# Designing a helical minibinder against a NUDIX domain

The binder covered a mostly helical surface near the C-terminus of a NUDIX domain-containing protein from Actinomycetota. Two target helices and their connecting loop offered a mix of nonpolar, small polar and acidic side chains, with an earlier loop lying alongside.

Target sequence: MAGSRETDGNKEQAADGARSEVRAAGGVISRGAGTDLELVIVHRPRYDDWTFPKGKAESGETDEQTAHREVLEETGFDCELGEELPSVTYRDHKNRSKIVRYWEMTIRSGVFEANDEVDILEWVSAAEAGERLTYDHDVDVLSAFLTLVSER

Starting 68-residue binder: MMSLAEQREAIKQRLKITREEYHKAKRAVRGDPELEKAVFREYKRVFGRLFAALEELKRREEEERRRQ

Folding the sequences together gives this model.
């Protein structure tokens, strides 16, 4: 067999895969600790779903900038980003591969006002979040967040 | 008998395994919407029980710290 084991160097870092994915970022906003821990879930009237705040990256943004901007736009909260949580990949409503990066977030300032993207925002317990979140990839993010905070 | 810290680590490992087993089960039933719903519902139930156990353990750790 003429198969060579030699590689052409660093071709596997090529960005061809990146063009096929929708990049998004968001956050798990929390307050309190222990049994008083609460976190934010949002309702999107377009999809009639409950999820974490997030949105698509814009040209020239880092994913951290996307996370901060989208959370501010959707929730009204200006948040400080903490640790990054494991990202999730799924197919969006247009059947495109979407990767979403998430950060822990705490509120520095702001108030929620209903808007075209998000009409309801709720502070919920971790258990209620697990029951209310619509998508399994959001439950995966929740699990990673709760594992992280249990270490503190 | 396991310490509270050891119990916490065990619950965290069960959470990780539960997530892994869910995704495995989801792949096995792919294409059957009713089975997919049932698998997700079971994931949420097991997740909820494990998290409740983790919260109770954290409360007990706080009580033990205060007594020491």
């Amino acid at each position: 067999m003429a198969g060579s084991r030699e590689t052409d160097g660093n071709k596997e870092q090529a960005a061809d895969g990146a063009r096929s994915e929708v990049r998004a970022a968001g956050g798990v906003i929390s307050r309190g600790a222990g049994t008083d821990l609460e976190l934010v879930i949002v309702h999107r009237p377009r999809y009639d779903d409950w999820t974490f705040p997030k949105g698509k990256a814009e040209s020239g943004e880092t994913d951290e900038q996307t996370a901060h901007r989208e959370v501010l736009e959707e929730t009204g909260f200006d948040c400080e980003l903490g640790e990054e949580l494991p990202s999730v990949t799924y197919r969006d409503h247009k059947n495109r591969s979407k990767i979403v990066r998430y950060w822990e977030m705490t509120i520095r300032s702001g108030v929620f006002e209903a808007n075209d993207e998000v009409d309801i925002l709720e502070w919920v317990s971790a258990a209620e979040a697990g029951e209310r979140l619509t998508y399994d990839h959001d439950v995966d993010v929740l699990s990673a967040f709760l594992t992280l905070v249990s270490e503190r | 008998m396991m310490s509270l810290a050891e119990q916490r680590e065990a619950i965290k490992q069960r959470l990780k395994i539960t997530r892994e087993e869910y995704h495995k089960a989801k792949r096995a039933v792919r294409g059957d919407p009713e089975l997919e719903k049932a698998v997700f519902r079971e994931y949420k139930r097991v997740f909820g029980r494990l998290f409740a156990a983790l919260e109770e353990l954290k409360r007990r750790e706080e009580e033990e710290r205060r007594r020491q």

All structures and binding outcomes here were computed rather than measured.

In the starting model, the binder's first helix made mainly polar contacts with target D136, D140 and E151, while its second laid aromatic rings against target V139, L142 and L146. A script made each candidate by replacing binder residues in the parent sequence, the best design up to that point. Only a predicted improvement was carried forward.

## Candidate 1

In silico, the L15V/Y22E/Y43F variant's affinity fell far below the parent's. No reliable complex emerged. Binder L15 had only grazed the target, but Y22 had hydrogen-bonded to target D136, and Y43 to target D140. Glutamate brought negative charge toward this acidic patch and phenylalanine lacked the bonding hydroxyl, so either could have hurt.

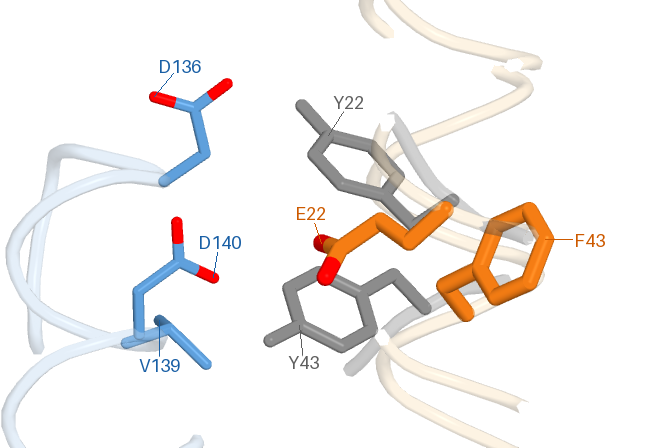
Y22E and Y43F laid onto the parent's pose near target D136, V139 and D140, with old side chains gray, new ones orange and target residues blue. In every panel, a dashed line is a polar contact in that particular model; some don't hold up in repeat predictions, and the text doesn't count them.

## Candidate 2

The predicted change in binding for L15Y/Y43D/E55P was a large decrease. The binder found no convincing placement. Aspartate replaced a ring that had rested on target V139, and may have repelled target D140. Binder L15 and E55 had made little contact, although proline could have disrupted the second helix.

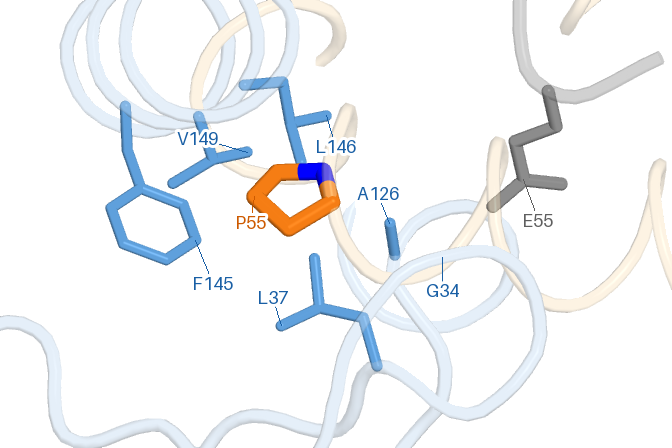
E55P overlaid on the parent's pose near target G34, L37, A126 and L146.

## Candidate 3

With Y22R/F40E/L54E present, the binder's hold was predicted to loosen greatly. Its position became uncertain. Binder F40 had covered target T134, Y135, D136 and V139, and L54 had leaned on target S150. Charging both second-helix positions plausibly spoiled that packing, while Y22R removed a ring from target D136.

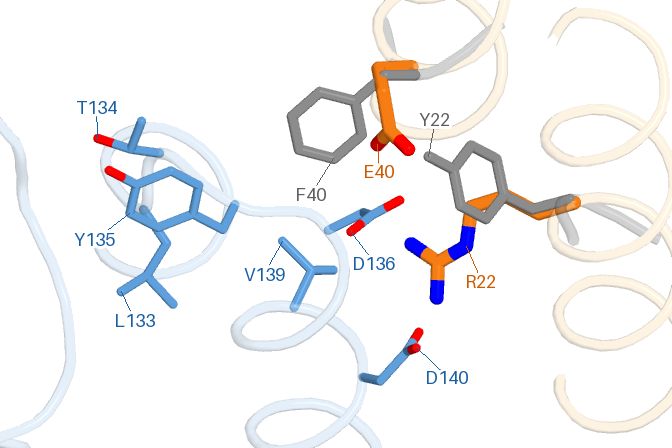
F40E and Y22R superimposed on the parent's pose near target T134, Y135, D136 and V139.

## Candidate 4

The modelled affinity of R19M declined sharply. Binder R19, in the first helix, had lain against target D140, and the variant yielded no trustworthy complex. Losing a positive charge beside an aspartate might have mattered in this sequence, although the arginine had formed no salt bridge there.

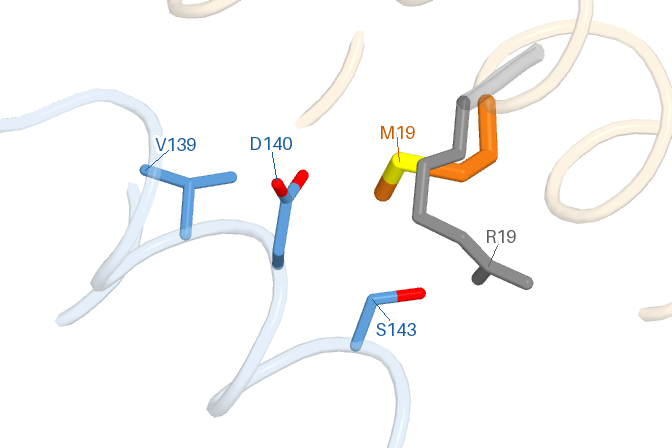
R19M beside target V139, D140 and S143.

## Candidate 5

For R19M/V46T/K58W, the computed change in binding was an increase. This became the parent sequence. Binder M19 rested on target D140, and position 46 stayed out of contact. Where K58 had skimmed the target's C-terminus, W58 settled against target loop residues G34 and L37, a reasonable setting for a broad nonpolar ring.

Since R19M alone had fared badly, its effect evidently depended on its companions. The tryptophan was the likelier helper, but it was never separated from V46T.

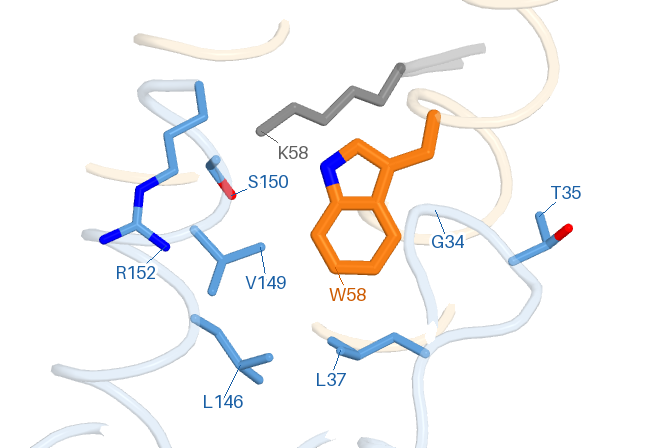
K58W near target G34, T35, L37 and V149.

## Candidate 6

Once K12F/Y43F/A53L was introduced, the expected hold weakened severely. No dependable pose remained. The replacements removed the groups that had formed binder K12's salt bridge to target E151 and Y43's hydrogen bond to target D140. Binder A53 had made no lasting contact. Y43F had appeared in a poor candidate before, but never alone.

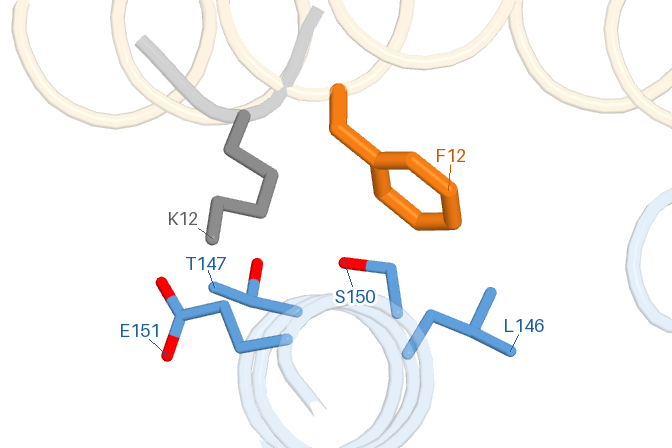
K12F beside target L146, T147, S150 and E151.

## Candidate 7

In silico, K12R/H23N/F47L bound far more weakly than the parent. Binder R12 preserved the salt bridge to target E151. However, N23 lost histidine's hydrogen bond to target D140, and L47 only brushed target V139 and S143, where phenylalanine had packed. Both smaller side chains may have fallen short of their partners.

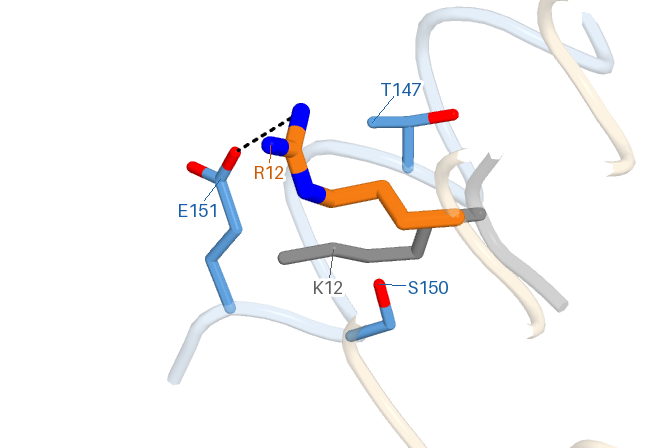
K12R beside target T147, S150 and E151.

## Candidate 8

Predicted binding was essentially unchanged by R41A. Neither arginine nor alanine at this second-helix position made lasting contact with the target, which probably explained the tolerance. Binder K44 stopped packing against target E131, at no evident cost. The parent sequence was retained.

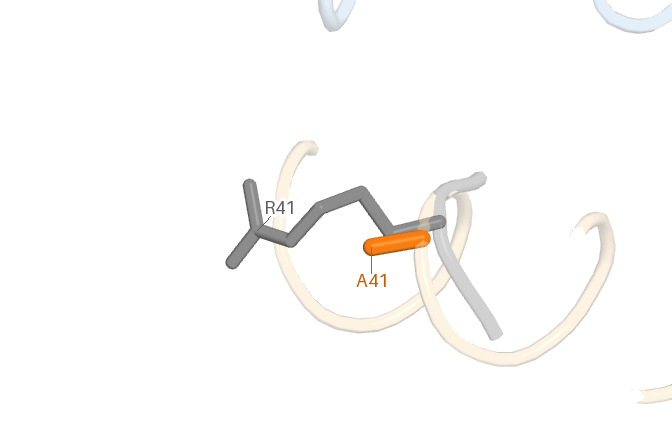
R41A, with no target residue close enough to be drawn.

## Candidate 9

With H23K in place, the hold was predicted to slacken drastically. Binder H23 had hydrogen-bonded to target D140, and lysine left the complex poorly defined despite complementing that residue's charge. Together with the bond lost by asparagine, this suggested that histidine's shape and reach mattered more than charge.

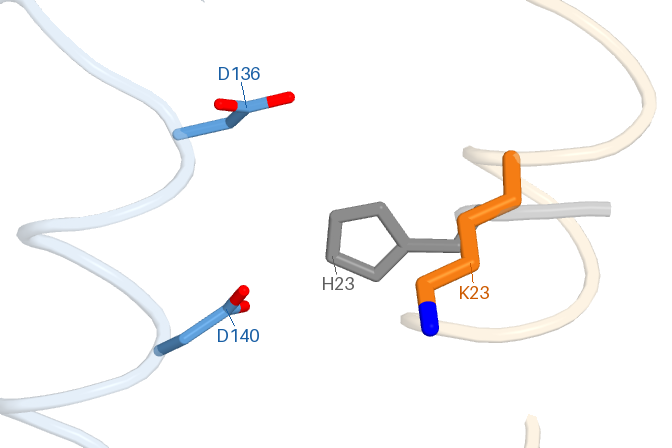
H23K beside target D136 and D140.

## Candidate 10

The computed affinity of K12H/K26Y/F40R dropped far below the parent's. No credible arrangement was found. The first-helix replacements removed the lysines that had formed salt bridges to target E151 and D136. Arginine also replaced the ring covering target T134 through D136 and V139, so lost charge pairing and poorer packing may both have contributed.

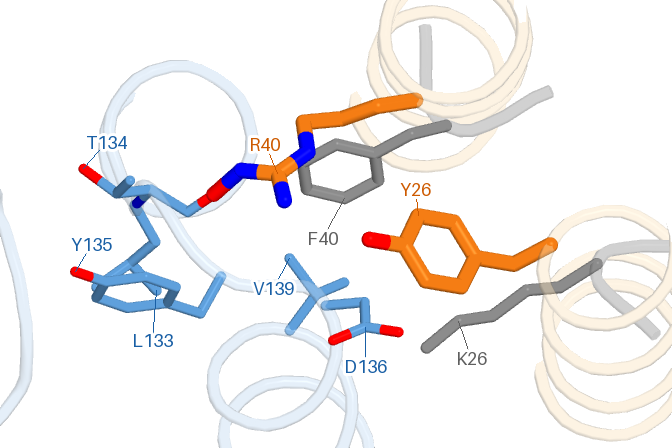
F40R and K26Y near target T134, Y135, D136 and V139.

## Candidate 11

For K12R/Y43D/K44R, the predicted change in binding was a steep decrease. Binder R12 kept the salt bridge to target E151, and R44 added target G130 to lysine's backbone hydrogen bonds with target E131 and L133. But D43 lost tyrosine's contacts with target V139 and D140. Abandoning that site, with an acid now near the target's acidic patch, probably outweighed the gains.

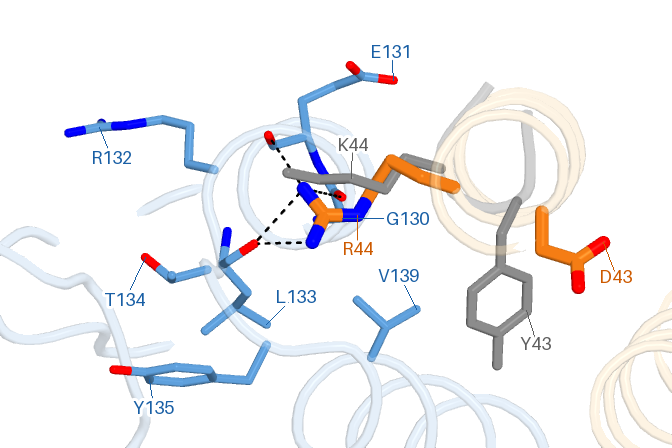
K44R and Y43D near target G130, E131, L133 and V139.

## Candidate 12

With K12V/P33E/E55T present, the modelled hold tightened. This became the parent sequence. Binder V12 kept contact with target T147 but gave up lysine's salt bridge to target E151, which binder K16 took over from one helical turn away. Binder F47 gained packing against target G130 and L142.

Position 33 stayed clear of the target, and T55, like the glutamate before it, barely reached it. Improved packing may have helped, but no single replacement could be credited.

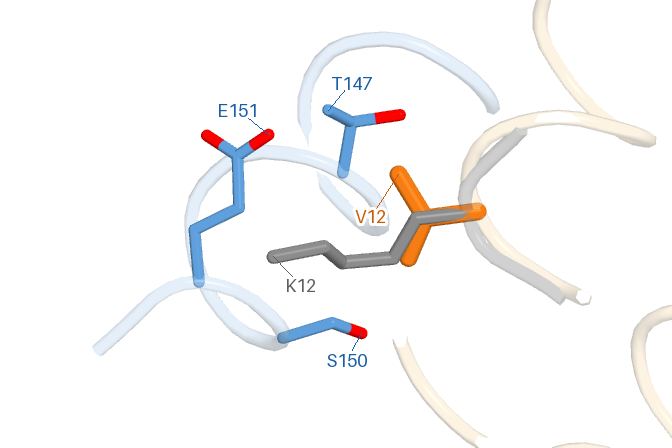
K12V beside target T147, S150 and E151.

## Candidate 13

In silico, the F47Y/T55I/R59F variant's affinity declined greatly. Binder I55 and F59 turned glancing contacts with target T35 into packing. Meanwhile Y47 lost phenylalanine's contacts with target G130 and L146 while reaching V139, and binder K16 lost its salt bridge. The added hydroxyl may have fitted poorly in this largely nonpolar site.

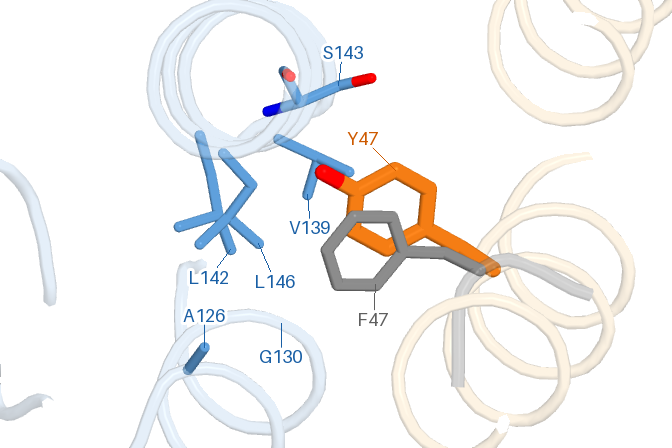
F47Y among target G130, V139, L142, S143 and L146.

## Candidate 14

The computed effect of F51V was an increase in binding. This became the parent sequence. Valine, in the binder's second helix, kept phenylalanine's contacts with target A126 and A127 but no longer reached L146. The contacts alone did not explain the gain, though a smaller side chain may have let the helices sit together more comfortably.

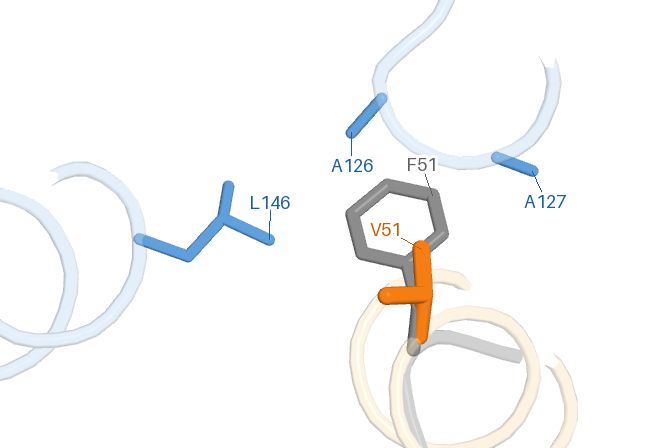
F51V beside target A126, A127 and L146.

## Candidate 15

Given R8H/Y43W/E62K, the binder's hold was expected to loosen. In the first helix, H8 preserved arginine's hydrogen bond to the backbone of target S150. Binder W43 packed against target G130 and V139 but lost the hydrogen bond to D140, while K62 lost glutamate's hydrogen bonds to target T35. Extra ring surface apparently did not repay the missing polar contacts.

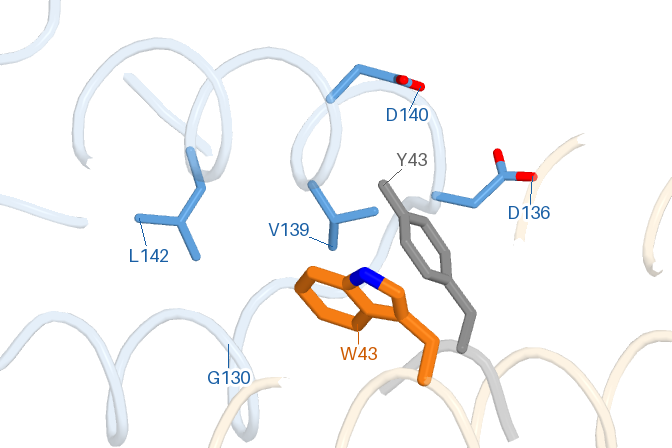
Y43W near target G130, V139, D140 and L142.

## Candidate 16

The modelled affinity of R8K/Y22F/T55L was about level with the parent's, so it was not carried forward. Binder K8 still bonded to the backbone of target S150, and L55, like threonine, only skimmed the target loop. Binder F22 stayed against target D136 without tyrosine's hydrogen bond, suggesting that this hydroxyl was dispensable.

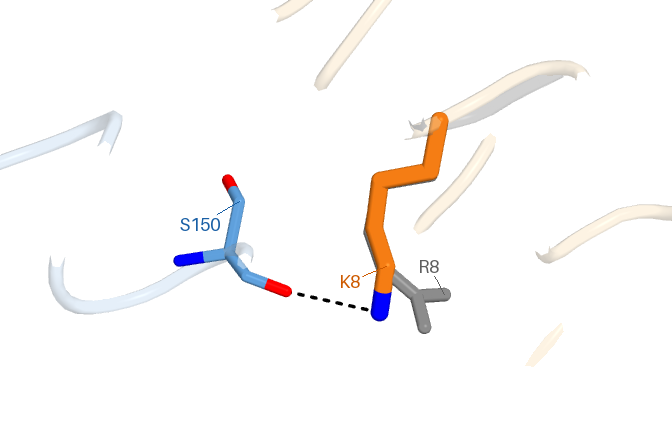
R8K beside target S150.

## Candidate 17

For V12I/F47W/E62V, the predicted change in binding was a decrease. Binder W47 kept most of phenylalanine's packing and hydrogen-bonded to target S143. Binder I12 traded contact with target E151 for S150, K16 lost its salt bridge, and V62 gave up glutamate's bonds to target T35. These outer losses could have explained the result without tryptophan being at fault.

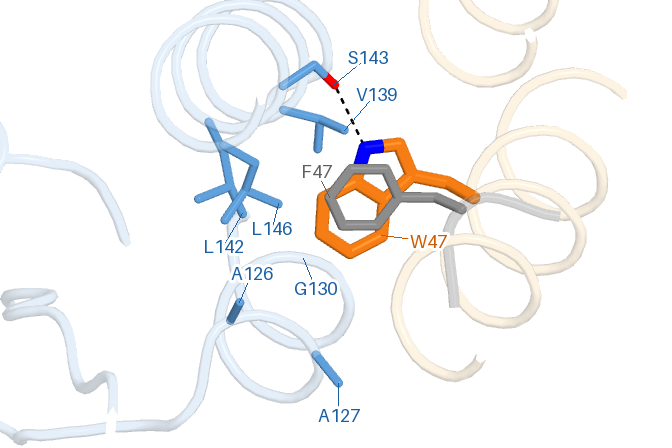
F47W among target G130, V139, L142, S143 and L146.

## Candidate 18

With K16Q/L54F/R59W present, the computed hold weakened. Binder F54 packed against target S150, which leucine had just grazed, and W59 rested on target T35 as arginine had. Neutral Q16 lost the salt bridge to target E151. Binder W58 also left target L37, and E62 lost its bond to the target's T35 backbone, so the larger rings may have unsettled their neighbors.

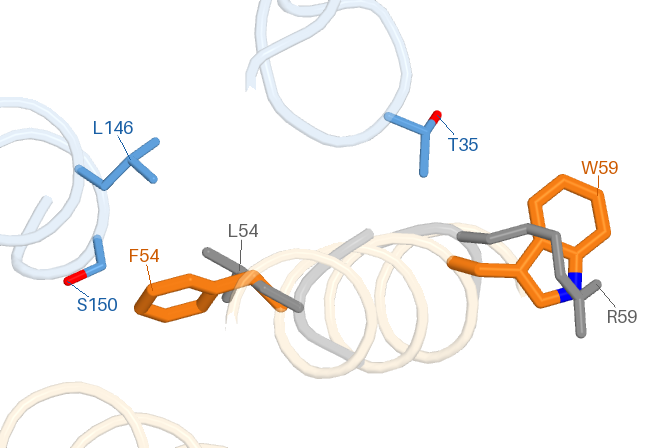
L54F and R59W near target T35, L146 and S150.

## The best design

Candidate 14 was the best overall, combining K12V/R19M/P33E/V46T/F51V/E55T/K58W. Its predicted binding was far better than the starting design's, and its interface was modelled with confidence.

Final sequence: MMSLAEQREAIVQRLKITMEEYHKAKRAVRGDEELEKAVFREYKRTFGRLVAALTELWRREEEERRRQ

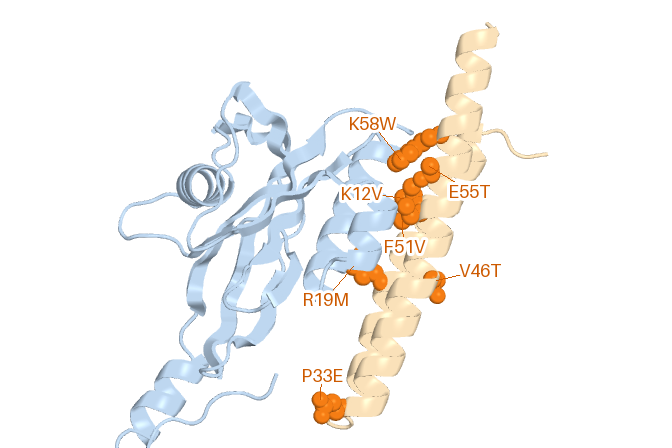
The whole final complex, with the target pale blue, the binder pale orange and side chains that differ from the start shown as orange spheres.

## What the predictions favored

At the center, the predictions favored phenylalanines at binder positions 40 and 47, covering the target's T134–D136 stretch and its G130, V139, L142 and L146 surface. Beside them, target D140 was best served by hydrogen bonds from binder H23 and Y43, and target D136 by K26 and an aromatic ring at 22. Binder K44 bonded to the target backbone at E131 and L133. Opposite target A126 and A127, valine was preferred to phenylalanine at binder position 51.

At the edges, the favored design paired binder K16 with target E151, a hydrogen-bond donor at 8 with the target's S150 backbone, W58 with target G34 and L37, and E62 with target T35.

The predictions argued against lysine at binder position 23, and against R19M without its companions. They also disfavored charges at 40, acids at 22 or 43, and losing the bonds made by Y43, K16 or E62, although those lessons came from combined replacements and remained less certain.